Mutating a minibinder against the transcription elongation factor GreAB

Target, bacterial GreAB (possibly one domain of it): MSRAFVKEPDGDEVADDLPERKISSHPNYVTPRGQQLLQEQLQQAEAERQRLQGKEEMSAKQALARVERDLRYLRQRVTQSILVIPPDNPSEQVCFGMWIEVQEGETIRKFQIVGVDEALNNQQLTSWVSPLAKAVLGAEVGDLVQWQKPGGGVELEILSLGYVSMN

Starting binder, 74 residues: SMSPREKRLLKRFAELIDELEESKDPGEREEIKRLATIGLKAIRRIAKGVEDPEVLAEIERELEELVKRFEKGQ

The two are predicted to dock like this:
Amino acid sequence: MSRAFVKEPDGDEVADDLPERKISSHPNYVTPRGQQLLQEQLQQAEAERQRLQGKEEMSAKQALARVERDLRYLRQRVTQSILVIPPDNPSEQVCFGMWIEVQEGETIRKFQIVGVDEALNNQQLTSWVSPLAKAVLGAEVGDLVQWQKPGGGVELEILSLGYVSMN
Amino acid sequence: SMSPREKRLLKRFAELIDELEESKDPGEREEIKRLATIGLKAIRRIAKGVEDPEVLAEIERELEELVKRFEKGQ
């Protein structure tokens, strides 16, 4: 097994090898919750960078590199964010920021349509650019829509839509 | 008889009315009323496309009971 060609890089070289986080080409719509979360993540990353600066340990240099990469991403996302506030007179069509209930075969699926960053690691939230969101955006209660899942299309019936999550 | 689509919409409308009758929070009540209004409009829109008069009559009977409860809860 070939292990001889892999050298441990110095701390600066390891830091420089981290891939940049990809920025979505779509508009950066955010919910009020999503905006707050991005700002909190930015503040936390700025504080962590300050804590790590000047430390000489390899682990601290590696952590600093990750935080600085995250800061480049977060600053751009915050700067590009477009806040979408629920209107006083909500649409009767599925819009960004809404909670949606759909019938999928014999089950009911409930989810909120949110920004790309807010949807990450939360199964009740879906990005507005996801196949699920694309299937339901613009639909009205009672409409039948096609969700293009891995493994084939699935028919969904819109059962409810609104800005408040109901039980 | 009614299709599964119509039955599911009526069921959702009934559930919203149940929630409205139990809710005490003014903000929650206002949102439930909005959701119920949307649901009622959807059922009526779909009912306009029903050609079988027996199915239409069934939908109207189900709606009559639910609408009375909805109006009472408002």
């Amino acid at each position: 097994m070939s292990r001889a060609f892999v050298k441990e890089p110095d701390g600066d070289e390891v830091a420089d090898d981290l891939p940049e986080r990809k920025i979505s080409s779509h508009p950066n719509y955010v919910t009020p919750r999503g905006q707050q979360l991005l700002q909190e993540q930015l503040q936390q990353a700025e504080a962590e960078r300050q804590r790590l600066q000047g430390k000489e340990e390899m682990s601290a240099k590696q952590a600093l590199a990750r935080v600085e990469r995250d800061l480049r991403y977060l600053r751009q996302r915050v700067t590009q964010s477009i806040l979408v506030i629920p209107p006083d007179n909500p649409s009767e069509q599925v819009c960004f920021g809404m909670w949606i209930e759909v019938q999928e075969g014999e089950t009911i699926r409930k989810f909120q349509i949110v920004g790309v960053d807010e949807a990450l690691n939360n199964q009740q939230l879906t990005s507005w650019v996801s196949p699920l969101a694309k299937a339901v955006l613009g639909a009205e209660v009672g409409d039948l829509v096609q969700w293009q899942k891995p493994g084939g299309g699935v028919e969904l019936e819109i059962l409810s839509l609104g800005y408040v999550s109901m039980n | 008889s009614m299709s599964p689509r119509e039955k599911r919409l009526l069921k959702r409308f009934a559930e919203l009315i149940d929630e409205l009758e139990e809710s005490k929070d003014p903000g929650e009540r206002e949102e439930i009323k909005r959701l119920a209004t949307i649901g009622l409009k959807a059922i009526r829109r779909i009912a306009k496309g029903v050609e079988d008069p027996e199915v239409l009559a069934e939908i109207e009977r189900e709606l009559e009971e639910l609408v009375k409860r909805f109006e009472k809860g408002q």

The target site combines strand residues, including Glu101, Gly142, Glu157 and Leu161, with loops carrying Pro90, Glu92, Val141, Val164 and Met166. The binder meets it with two helices and the loop before the first. All structures and binding outcomes here are computed, and none comes from an assay. Each trial mutates the template, meaning the best design so far.

The first trial, Arg34Phe in helix 2, is predicted to impair binding. Arg34 lies against the target's Pro90. A ring could plausibly do the same, but the variant has no reliable pose to show what goes wrong.

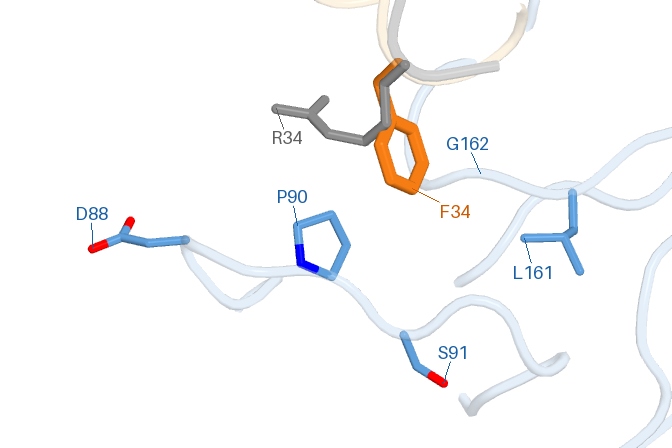
Arg34Phe near target Pro90, Ser91 and Leu161, with the old side chain gray, the new one orange and target residues blue. The close-ups each come from a single predicted structure, whose polar contacts are dashed; the discussion ignores those that don't recur across predictions.

With Glu31Gln and Arg45Leu, both in helix 2, the modelled interaction gets much weaker. Glu31 rests on the target's Val164 and Met166, while Arg45 forms a salt bridge with Glu140 and hydrogen-bonds to the Val141 backbone. Leucine can make neither bond, but the pose is uncertain and either mutation could be responsible.

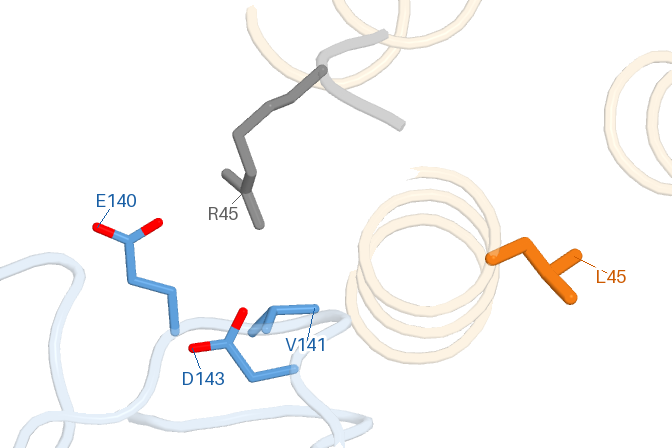
Arg45Leu overlaid on the template's pose, beside target Glu140 and Val141.

Leu9Asp plus Ile46Thr comes out far behind in the prediction. The original side chains, one from each helix, both cover the target's Gly142. No dependable pose emerges, though polar replacements probably suit this patch poorly, especially an aspartate near the target's Glu157.

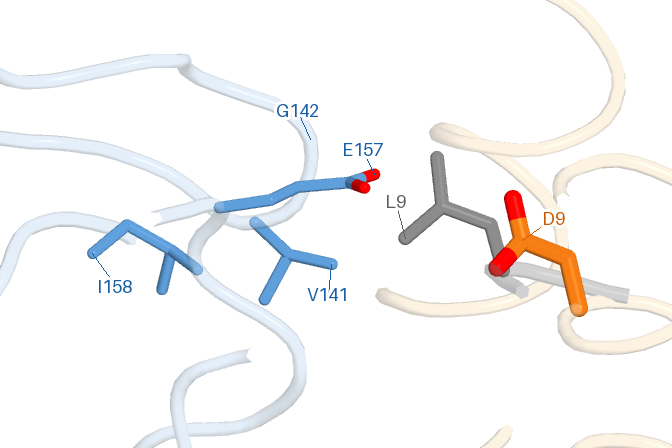
Leu9Asp near target Val141, Gly142 and Glu157.

Combining Arg5Asn, Ile38Val and Arg45Met reduces predicted binding. In the template, loop residue Arg5 hydrogen-bonds to the target's Gly142 backbone and touches Leu144 and Glu157, while Ile38 meets Glu92 and Val141. The variant cannot be placed confidently. Removing two positive charges facing an acidic surface is one possible cause.

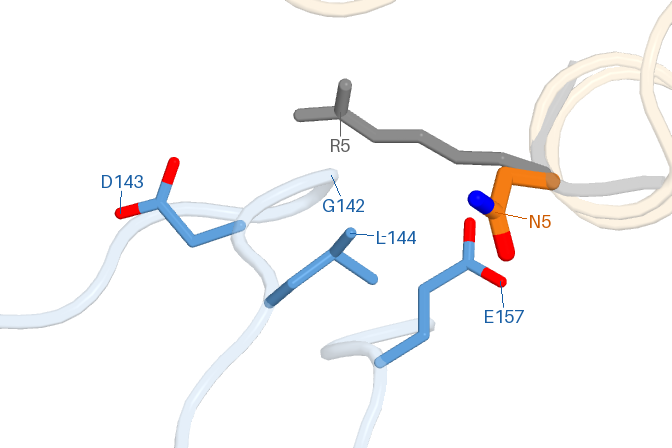
Arg5Asn overlaid on the template's pose, near target Gly142, Leu144 and Glu157.

Leu35Lys, in helix 2, makes the modelled interaction much stronger. Leucine only leans on the target's Met166, whereas lysine keeps that contact and adds a hydrogen bond to the Val164 backbone. Its carbon chain seems to stand in for leucine while its amine reaches an exposed carbonyl. This becomes the template.

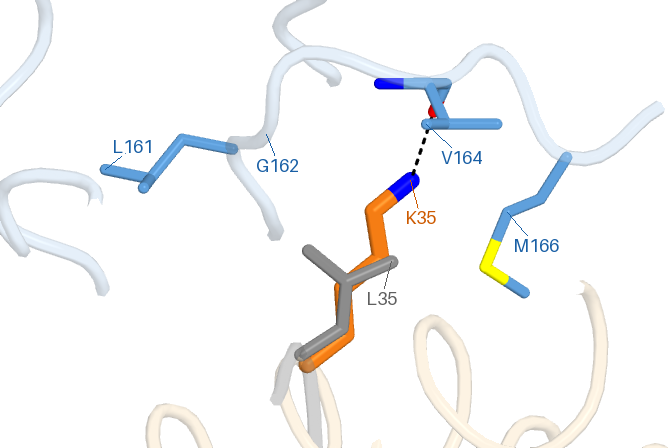
Leu35Lys with target Leu161, Val164 and Met166.

Next, Arg34Tyr, Ile38Leu and Arg45Lys together are predicted to improve binding. Tyr34 keeps the contact with the target's Pro90, adds Leu161 and hydrogen-bonds to the Ser91 backbone, presumably through the hydroxyl that phenylalanine lacked. Leu38 also reaches Leu161 while retaining Glu92 and Val141. Lys45 gives up both of arginine's bonds and only grazes Glu140, and the binder's Ile46 slips away from Gly142. Better coverage of Leu161 may outweigh those losses, though no mutation is tested alone. All three carry forward.

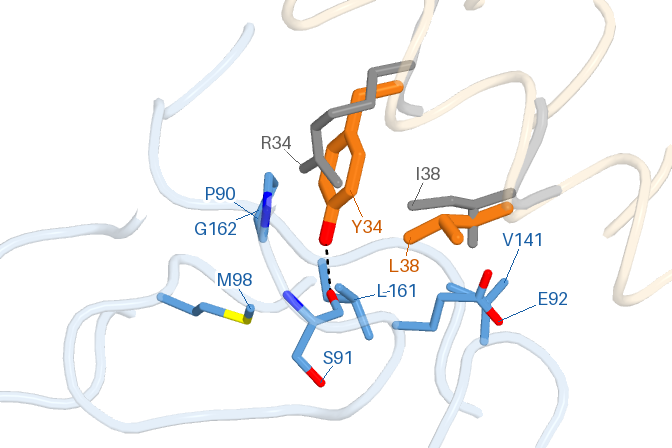
Arg34Tyr and Ile38Leu among target Pro90, Ser91, Glu92, Val141 and Leu161.

Tyr34Glu, Lys35Asn and Ala42Phe are predicted to be very damaging as a set. They remove the tyrosine ring, shorten a lysine that now bonds to the target backbone at both Leu161 and Val164, and put bulk where alanine sits against Val141. Without a trustworthy pose, all three remain suspects.

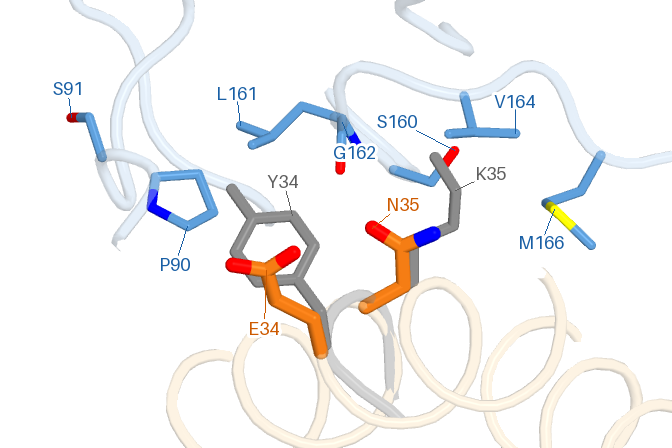
Lys35Asn and Tyr34Glu overlaid on the template's pose, near target Pro90, Ser91, Leu161 and Val164.

Glu31Leu by itself sharply reduces predicted binding. In this template, Glu31 hydrogen-bonds to the target backbone at Tyr163 and Val164 and lies against Val164 and Met166. Leucine cannot form those side-chain bonds, and the binder adopts a different pose, with Leu31 on the target's Trp128. The glutamate probably helps fix the binder's position.

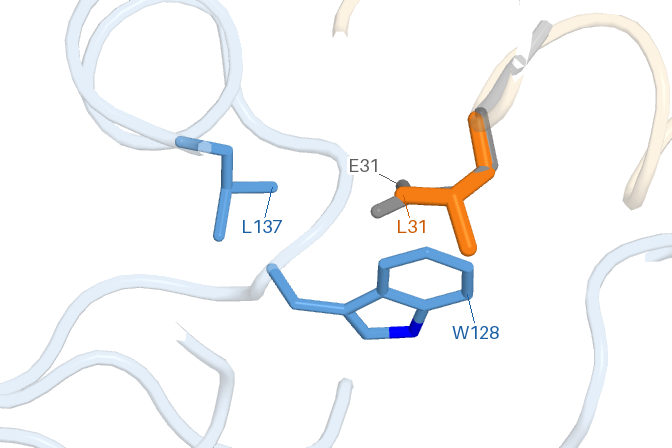
Glu31Leu near target Trp128 and Leu137, with the old binder overlaid on the new pose.

The pair Arg8Pro and Ile46Leu comes out ahead in the prediction. Pro8 still touches the target's Gln103 but loses arginine's salt bridge to Glu157. The binder's Arg5 now makes that bridge instead, Leu9 settles against Glu157, and Arg12 gains a hydrogen bond to the Asn167 backbone, while a few packing contacts disappear. Position 46 stays peripheral, brushing Glu157 instead of Gly142. Proline is often accommodated near the start of a helix and may help its neighbours realign, but the two mutations are not separated. Both join the template.

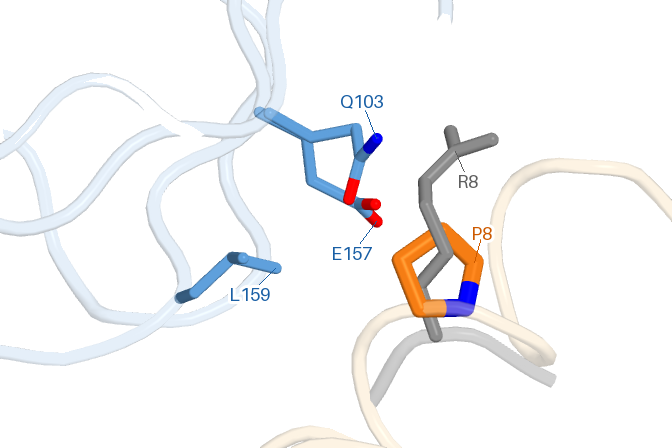
Arg8Pro beside target Gln103, Glu157 and Leu159.

Under Pro8Asn and Ala42Met, the modelled interaction gets far weaker. Asn8 keeps the target's Gln103 and adds a hydrogen bond to Glu157, and Met42 extends from Val141 to Gly142. However, the binder's Arg5 loses its salt bridge to Glu157, and Leu9 lifts off Glu157 and Leu159. The new contacts apparently come at the expense of more useful ones.

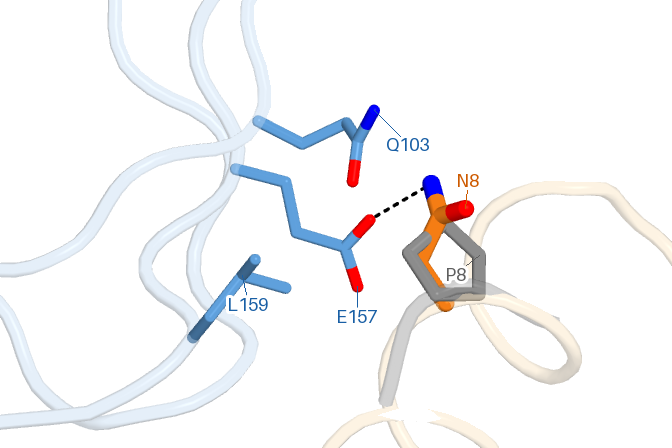
Pro8Asn beside target Gln103, Glu157 and Leu159.

Arg5Glu with Glu31Asp is predicted to impair binding severely, and no convincing pose results. The first puts a negative charge where arginine paired with the target's Glu157. The second keeps its charge but may be too short to reach the Val164 backbone.

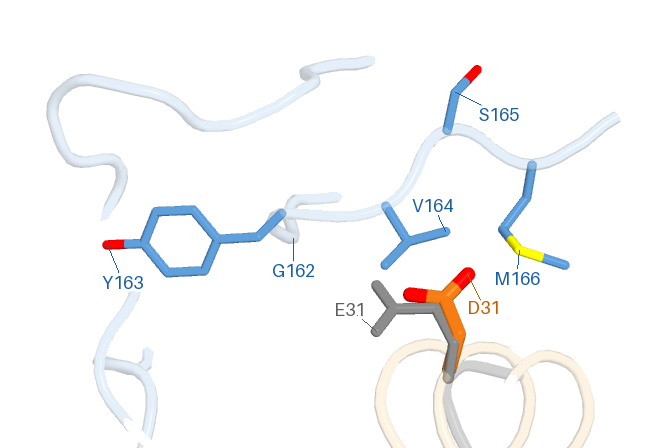
Glu31Asp overlaid on the template's pose, near target Tyr163, Val164 and Met166.

A trial of Arg5Asn, Tyr34Ser and Gly39Leu falls well behind in the prediction. The pose is unresolved, but asparagine cannot form Arg5's salt bridge, and serine offers little to cover the target's Pro90 and Leu161. Leucine may also crowd Val141, which Gly39 only skims.

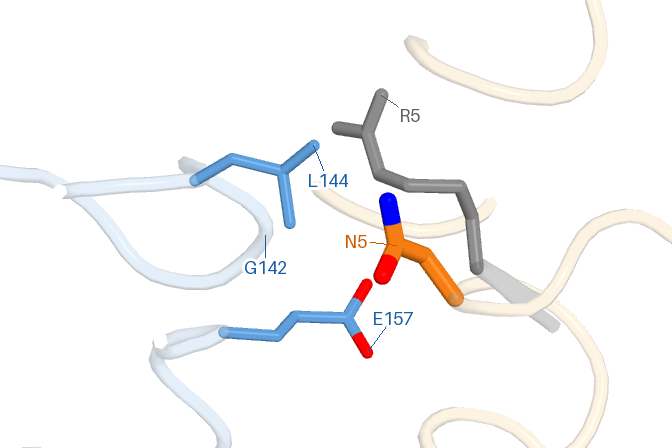
Arg5Asn overlaid on the template's pose, near target Gly142, Leu144 and Glu157.

Predicted binding is greatly reduced by Glu19Asp and Lys45Tyr. Both original residues are marginal: Glu19 in helix 1 just reaches the target's Met166 and Asn167, and Lys45 just reaches Glu140. These contacts do not explain so large a drop, and the variant has no reliable pose.

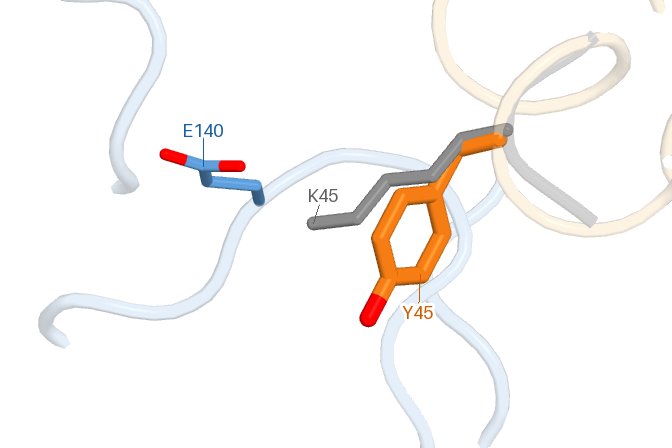
Lys45Tyr overlaid on the template's pose, beside target Glu140.

Ile32Trp and Leu38Ile together weaken the modelled interaction. Trp32 adds the target's Val164 to isoleucine's contact with Met166, but Ile38 no longer reaches Leu161, and the binder's Arg12 loses its bond to Asn167. Leucine branches farther from the backbone than isoleucine, which may suit position 38, although the tryptophan could also be at fault.

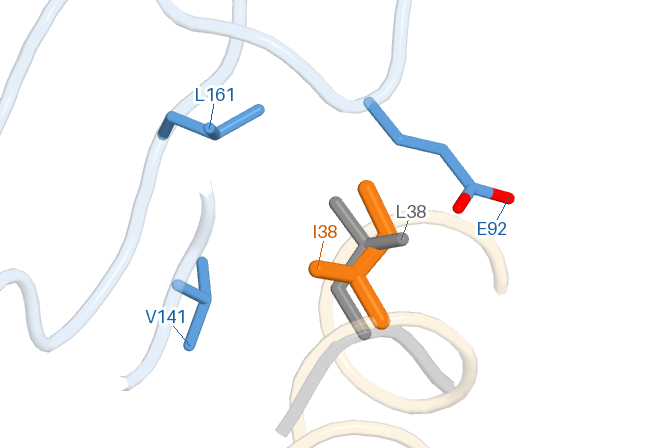
Leu38Ile with target Glu92, Val141 and Leu161.

Arg5Lys alone comes out behind in the prediction. Lysine still touches the target's Leu144 but loses both the Gly142 hydrogen bond and the Glu157 salt bridge. Charge is apparently not enough here, since arginine's longer, forked side chain can engage both partners at once.

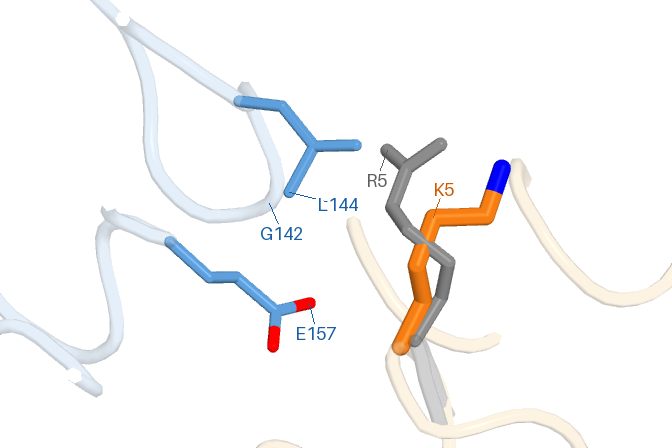
Arg5Lys with target Gly142, Leu144 and Glu157.

Arg5Gln with Arg12Val is predicted to be highly damaging. Neither replacement can form a salt bridge, so the links to the target's Glu157 and Glu101 are unavailable, and valine has no side-chain donor for the Asn167 backbone. Helix 1 probably loses its main anchors, though the pose is too uncertain to confirm this.

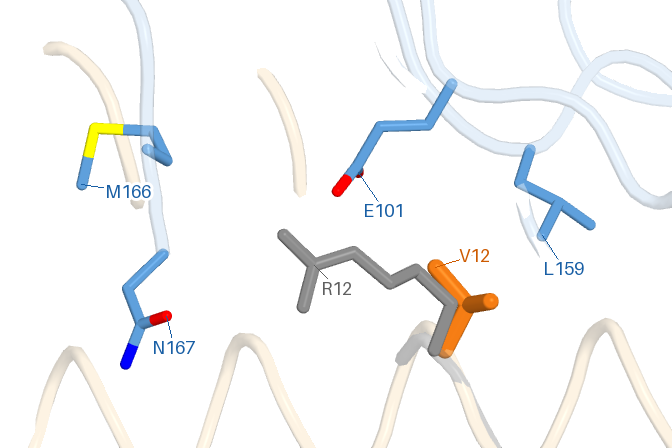
Arg12Val overlaid on the template's pose, near target Glu101, Leu159, Met166 and Asn167.

The best design carries Arg8Pro, Arg34Tyr, Leu35Lys, Ile38Leu, Arg45Lys and Ile46Leu. It comes out far ahead of the start in the prediction, with a confidently modelled interface.

Final binder: SMSPREKPLLKRFAELIDELEESKDPGEREEIKYKATLGLKAIRKLAKGVEDPEVLAEIERELEELVKRFEKGQ

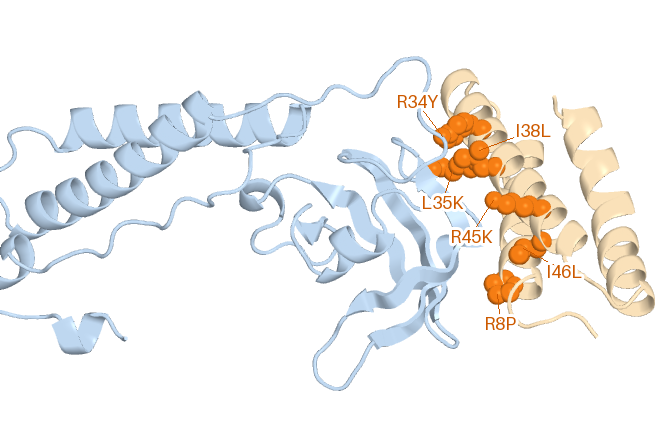
The final complex, with the target pale blue, the binder pale orange and the side chains that differ from the start as orange spheres.

Against this target, the predictions favor long side chains that reach exposed backbone, along with positive charges facing its glutamates. The clearest cases, each tested alone, are binder Lys35 and Glu31 at the Val164 loop, and Arg5 spanning Gly142 and Glu157. Binder Arg12 and Lys41 add salt bridges to Glu101 and Glu92.

For packing, the favored design puts Tyr34 and Leu38 on the target's Leu161, Pro8 on Gln103, Leu9 on Gly142, Glu157 and Leu159, Ile32 on Met166 and a small Ala42 on Val141. The evidence for these comes mostly from combined mutations. The predictions argue against replacing Arg5, even with lysine, or making position 31 hydrophobic. More tentatively, they disfavor bulk at 42, an acid at 9, uncharged residues at 45, and new contacts that displace the existing anchors.